# Tuning a minibinder against a Cro/CI family regulator

The target is a Cro/CI family transcriptional regulator from Burkholderiales: MLYKKNLYRIDASACPSGNVMNDSIDRAVKHFGSMSAMARHLGLSSYTVIQQWKIAGRVPAEHCPNIERLCGGVVRCEDLNDRVDWAFVRASAQVTS

The starting design is an 84-residue minibinder: QAQWEKELKAIVDRLIIELLRELLKADNLKEALREAEGKDDPAVIAKMKKVGEYEKMLMKKISVLEKIRIKLEKAIEERKKLNQ

Binder helix 1 lies across a hydrophobic patch formed by target A61, P65, V84, W86, F88 and V89, and makes salt bridges with target R69. Helix 2 faces a polar edge that includes target E62, H63 and R83. All structures and outcomes here are computed predictions, not lab measurements. Each trial changes the working design, meaning the best binder so far.

## Trial 1

The predicted outcome of R21->Y + R69->Y is a large loss of binding. Binder R21 had hydrogen-bonded to target S92, while binder R69 sat near the like-charged target R83. The variant cannot be placed reliably, so neither tyrosine can be singled out.

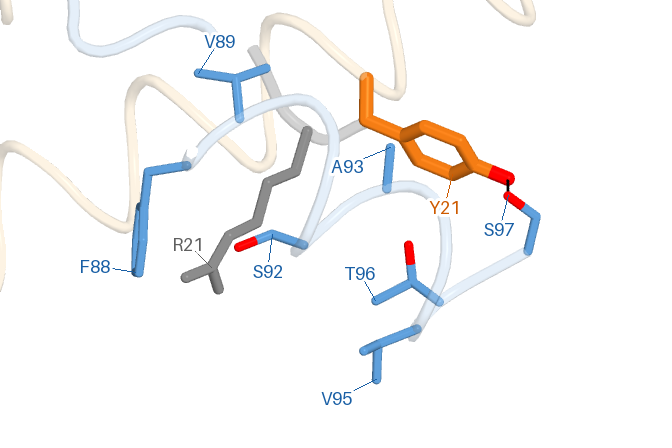
R21->Y, with the old side chain gray, the new one orange, and target residues including F88, S92 and A93 blue. Dashes in these pictures mark polar contacts in a single prediction; a bond that most other predictions lack is treated as absent in the text.

## Trial 2

With L24->Y + K25->V + M59->Y in place, modelled engagement is far worse. The original residues touched target P65/V89/R90, A93 and E62/H63, respectively. Two bulky rings may crowd the interface, but there is no dependable complex to check.

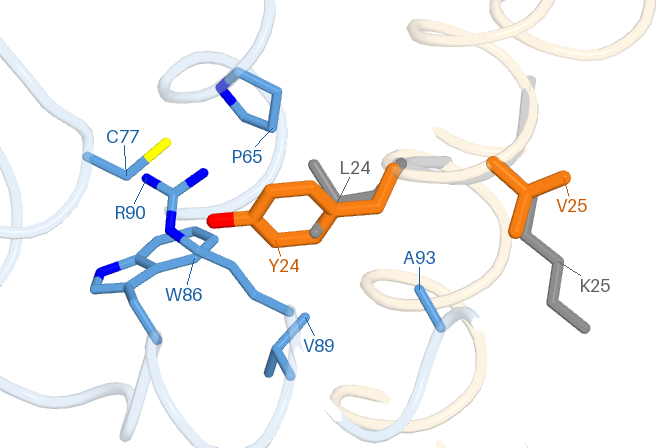
L24->Y + K25->V laid onto the earlier pose, near target P65, V89, R90 and A93.

## Trial 3

Next is R21->W + I62->K + E66->L, predicted to bind much more weakly. Adding a lysine and removing an acid near target E62 looks attractive electrostatically, but binder R21's hydrogen bond is sacrificed too. Placement becomes uncertain, leaving the cause open.

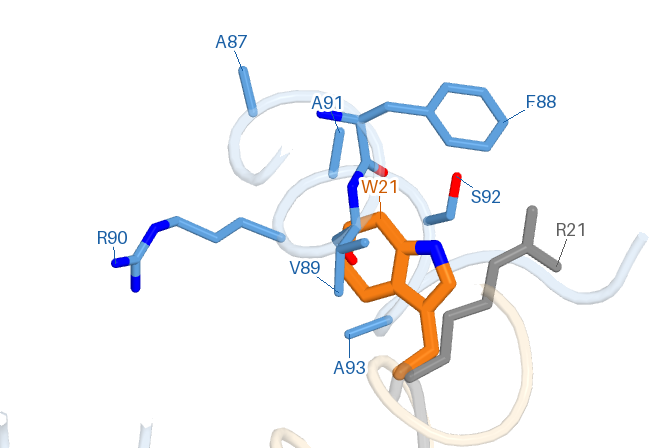
R21->W laid onto the earlier pose, near target F88, V89, S92 and A93.

## Trial 4

The R21->Q + L23->K + M59->N variant's affinity is estimated to be lower than the working design's. Binder Q21 lacks the hydrogen bond to target S92, binder N59 no longer reaches target H63, and binder K23 keeps leucine's partners. Binder D27 also loses its salt bridge to target R69. A new bond from binder E66 to the target A61 backbone apparently cannot compensate.

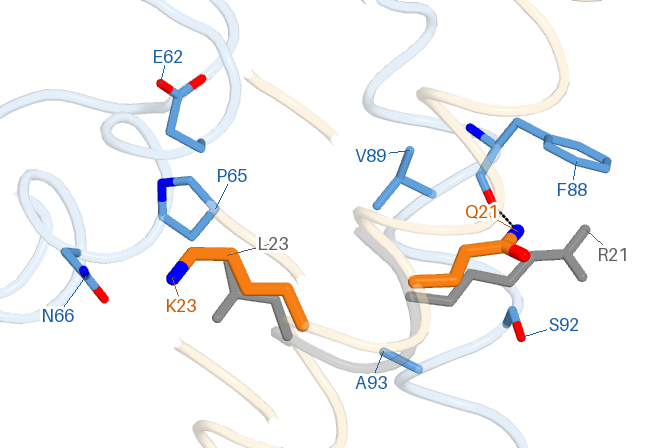
R21->Q + L23->K beside target E62, P65, V89 and S92.

## Trial 5

The computed effect of L20->K + R21->E + M59->S on binding is strongly negative, with no trustworthy placement. Binder L20 had nestled among target A61, V84, W86 and V89. Burying a charge there is plausibly costly, though the other changes may contribute.

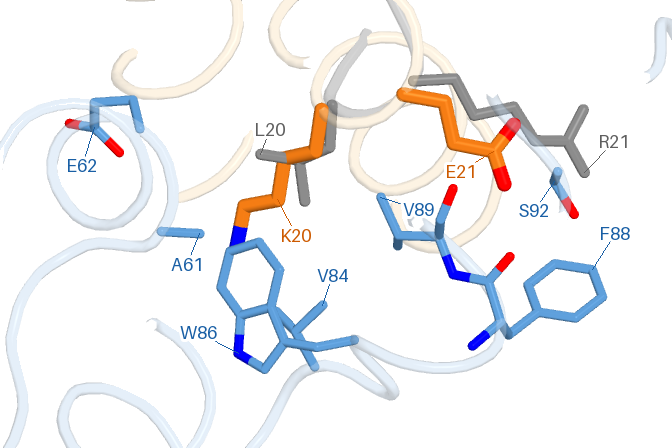
L20->K + R21->E laid onto the earlier pose, near target A61, V84, W86 and S92.

## Trial 6

Against the working design, L24->Y + E66->I sharply lowers predicted affinity. Leucine had fitted against target P65, V89 and R90, and glutamate lay near target E62. Any relief of charge repulsion seems outweighed, but no clear binding mode emerges to show how.

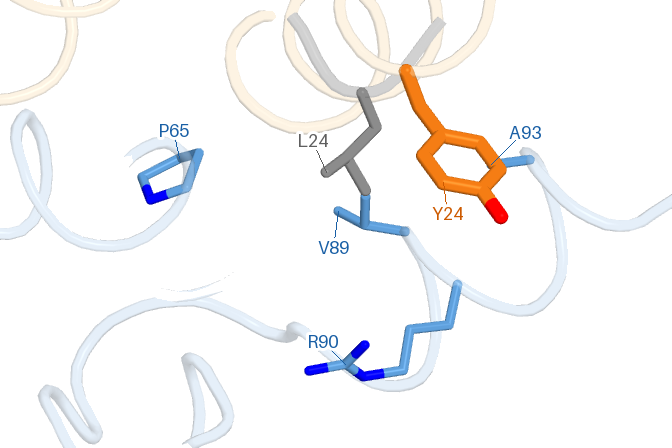
L24->Y beside target P65, V89, R90 and A93.

## Trial 7

The predicted outcome of I17->A + E18->L is a large gain in binding. Alanine keeps isoleucine's contact with target F88 but gives up target V89. Leucine also reaches that ring, whereas glutamate had no steady partner. Binder R14 joins them, while binder R21 and E66 hydrogen-bond to the backbones of target F88 and A61, respectively.

A small residue beside a greasy one probably lets the helix settle around the phenylalanine. Both changes enter the working design.

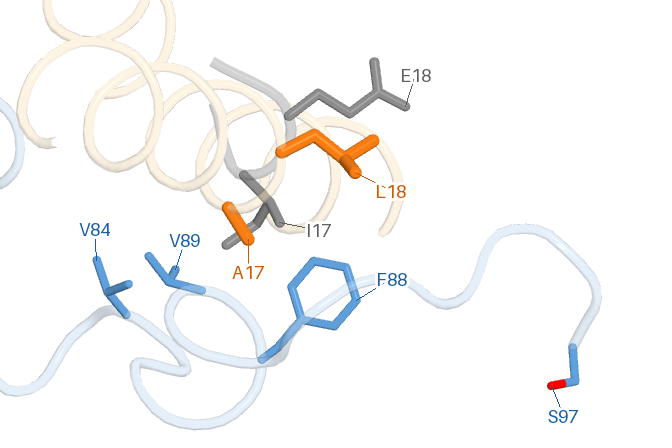
I17->A + E18->L beside target V84, F88 and V89.

## Trial 8

With L20->Y + I62->R + S63->Y in place, modelled engagement is far worse. Tyrosine may be too large for binder L20's hydrophobic niche, and the other changes alter residues touching target E62. Without a reliable complex, that remains a guess.

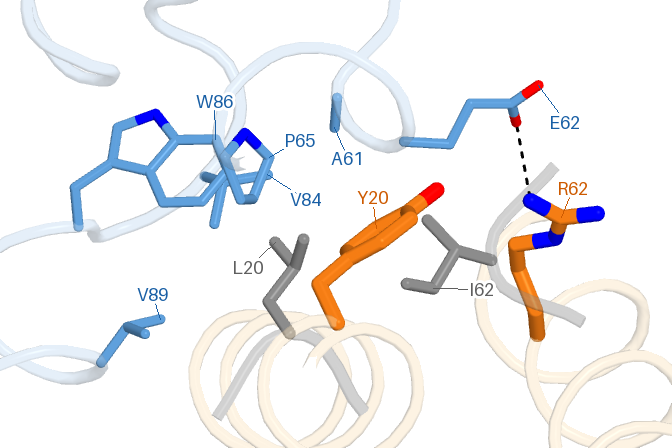
L20->Y + I62->R beside target A61, E62, V84 and W86.

## Trial 9

The A17->I + L33->Y + Y54->K binder is expected to bind much more weakly. Isoleucine regains target V89, but target F88 loses its contacts with binder R14 and L18 and its hydrogen bond from binder R21. Binder positions 33 and 54 have no steady target contact either way. That points to bulk at 17, although effects on the binder's fold are possible.

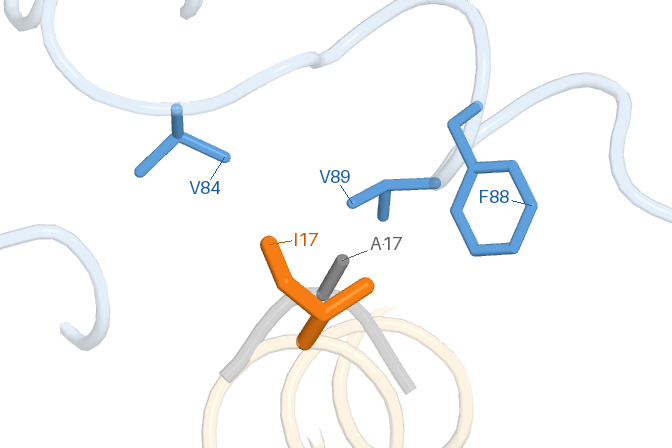
A17->I beside target V84, F88 and V89.

## Trial 10

The M59->K + I62->Q variant's affinity is estimated to be far lower, and its placement is uncertain. Both original side chains rested against target E62, with methionine also reaching target H63. This edge may prefer nonpolar packing despite its charge.

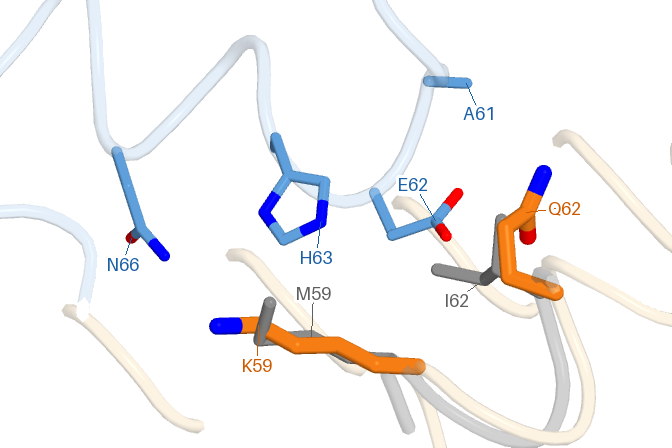
M59->K + I62->Q beside target E62 and H63.

## Trial 11

The computed effect of E31->Q + M59->N on binding is strongly negative. Binder position 31 loses a glancing contact with target R69, and asparagine again falls short of target H63. Methionine's reach may matter, though these small differences hardly explain so large a drop.

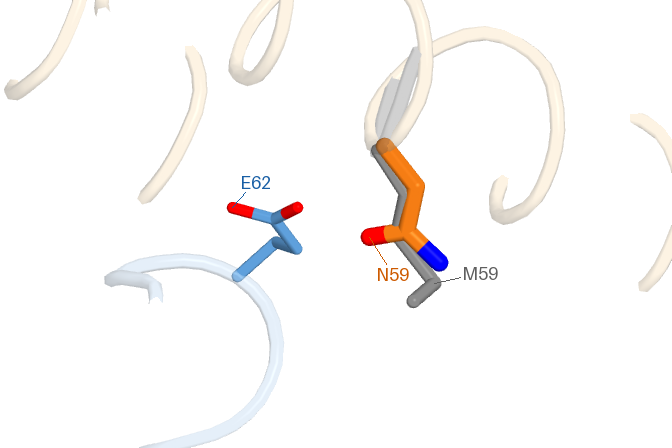
M59->N beside target E62, with the old binder laid onto the new pose.

## Trial 12

Relative to the working design, E31->G + I62->L + E66->H greatly lowers predicted affinity. No convincing complex forms. Binder E66 had bonded to the target A61 backbone, and glycine tends to destabilize helices, so there are several suspects.

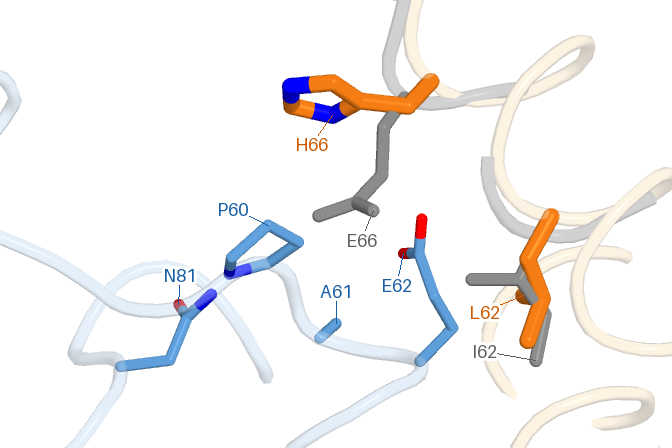
I62->L + E66->H beside target P60, A61 and E62.

## Trial 13

The predicted outcome of A17->F + L24->V is a loss of binding. Phenylalanine adds target V89 and S92, but binder R14 and L18 leave target F88, again suggesting that bulk at 17 props the helix away. The shorter valine trades target P65 for A93.

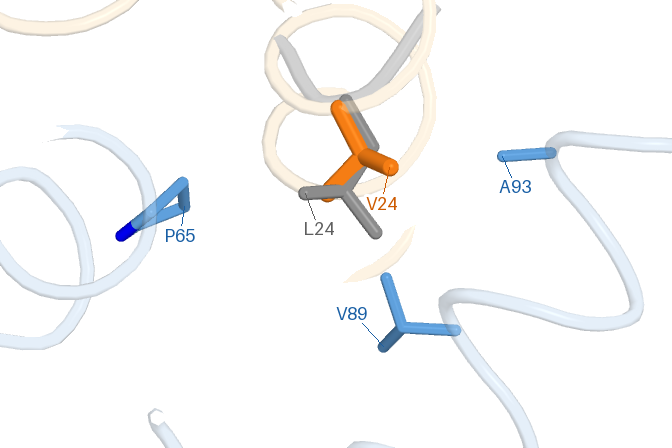
L24->V near target P65, V89 and A93, with the old binder laid onto the new pose.

## Trial 14

With R21->A + D27->Q + R69->W in place, modelled engagement is about as good as the working design's. Alanine trades target F88 for S92 and A93, and glutamine replaces a salt bridge with hydrogen bonds to target N66 and R69. Tryptophan still touches target R83, but the backbone bond there and binder E73's salt bridge disappear. Gains and losses seem to cancel, and the changes are not kept.

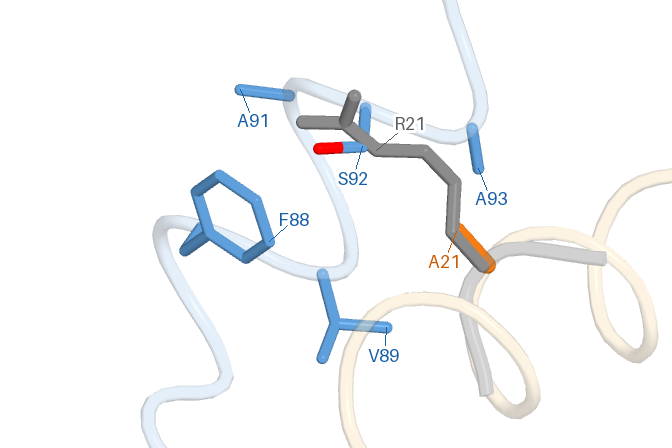
R21->A beside target F88, S92 and A93.

## Trial 15

Next, I62->L + E66->D + E73->A is predicted to bind much more weakly. Leucine preserves the contact with target E62. Aspartate, one carbon shorter than glutamate, misses the target A61 backbone, and alanine cannot form a salt bridge to target R83. Losing both polar anchors is the likely cause.

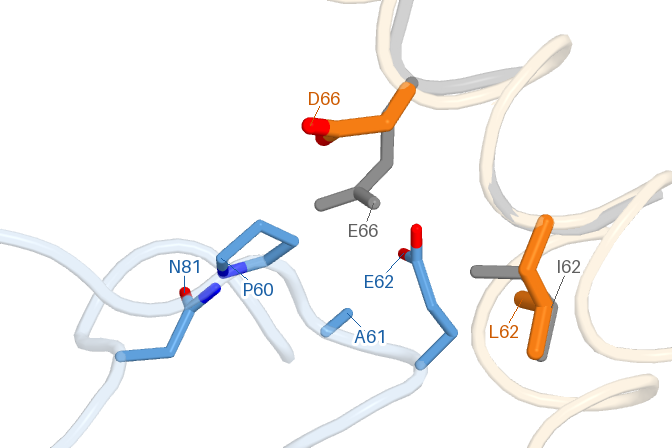
I62->L + E66->D beside target P60, A61 and E62.

## Trial 16

The L24->M + D27->V + S63->A variant's affinity is estimated to be higher. Flexible methionine keeps target V89 and exchanges target P65 for W86 and R90. Valine gives up the salt bridge but lies against target P65, N66 and R69. Alanine, like serine, only grazes target E62.

Binder L23 also regains target P65, and binder E55 hydrogen-bonds to target N66. Broader packing appears to outweigh the lost charge pair, and all three changes are carried forward.

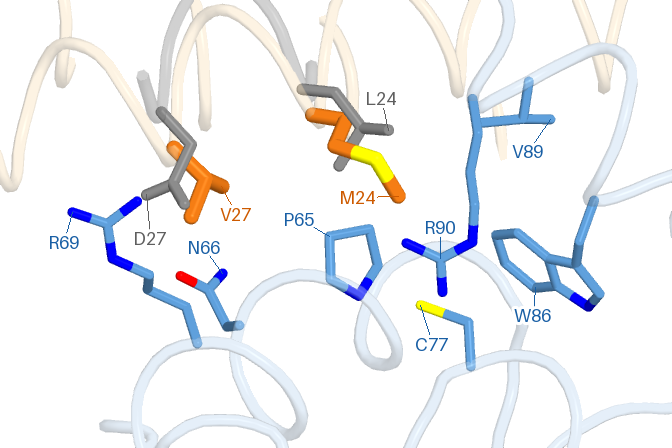
L24->M + D27->V beside target P65, N66, R69, W86, V89 and R90.

## Trial 17

The computed effect of R21->W + M24->Y + N28->Q on binding is negative. Tryptophan loses arginine's bonds to the target F88 and A91 backbones. Tyrosine hydrogen-bonds to target E68 and R90 but abandons target W86 and V89, while glutamine meets target R69 more fully. The new polar contacts seem a poor exchange for the hydrophobic patch.

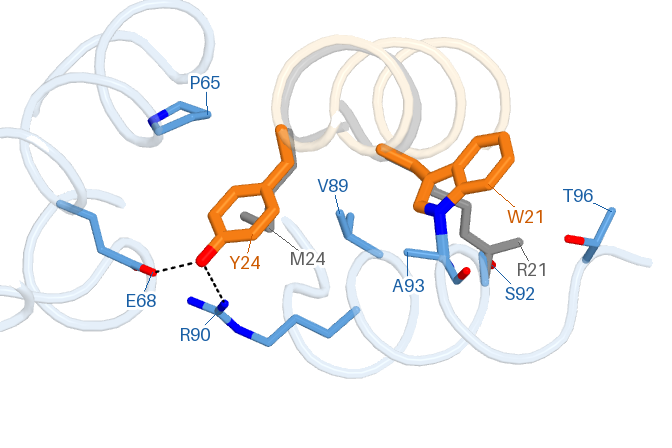
R21->W + M24->Y beside target P65, E68, R90, S92 and A93.

## Trial 18

R14->Y + A17->V + L20->A keeps predicted affinity near the working design's baseline. Valine still touches target F88, but binder positions 14 and 21 let go of it, and binder A20 only brushes the patch leucine filled. New helix 2 contacts with target P60 and A61 may compensate. The working design stays unchanged.

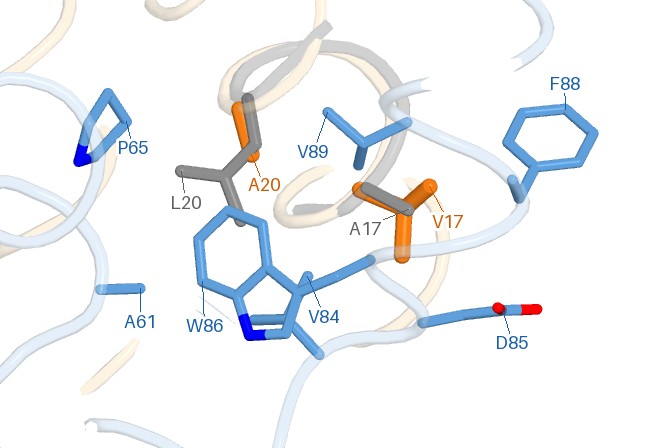
A17->V + L20->A beside target V84, W86, F88 and V89.

## Trial 19

The predicted outcome of R14->P + E66->Q + R69->Y is a loss of binding. Proline drops the target F88 contact and may distort helix 1. Binder positions 66 and 69 give up their backbone bonds to target A61 and R83, and both now meet target Y8, suggesting a shifted, less favorable fit.

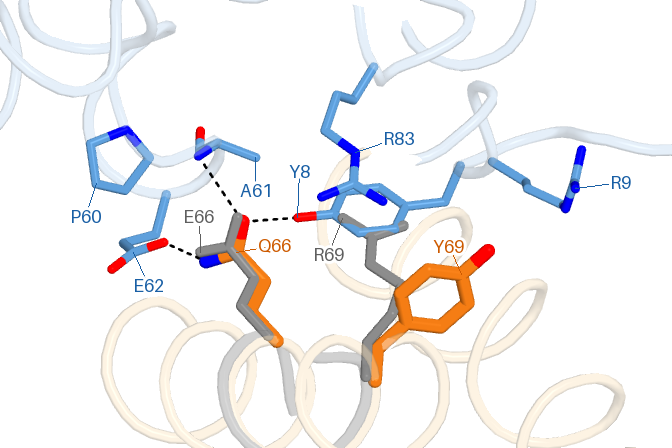
E66->Q + R69->Y near target Y8, R9, E62 and R83, with the old binder laid onto the new pose.

## The final design

The best design comes from trial 16, carries I17->A + E18->L + L24->M + D27->V + S63->A, and is predicted to bind far better than the start: QAQWEKELKAIVDRLIALLLRELMKAVNLKEALREAEGKDDPAVIAKMKKVGEYEKMLMKKIAVLEKIRIKLEKAIEERKKLNQ

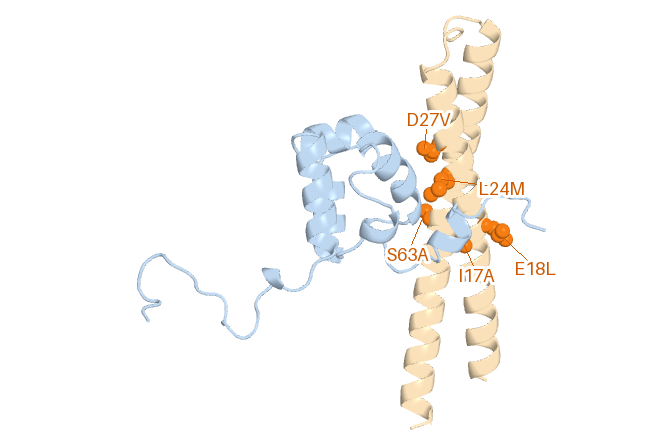
The final complex, with the target pale blue, the binder pale orange and the changed side chains as orange spheres.

## What this target wants

The predictions favor close nonpolar packing from binder helix 1: a small residue at 17 and leucine at 18 around target F88, methionine at 24 against target W86 and V89, and valine at 27 by target P65. Leucine suits binder position 20 and arginine suits 21, although alanine is tolerated at each in some combinations.

On helix 2, they favor binder M59 and I62 against target E62, full-length glutamate at 66 for the target A61 backbone, and glutamate at 73 facing target R83.

They disfavor isoleucine or phenylalanine at binder position 17, lysine or tyrosine at 20, tyrosine at 24, and every replacement tried at 59 and 66. Because the changes always come in groups, each single-position preference is an inference.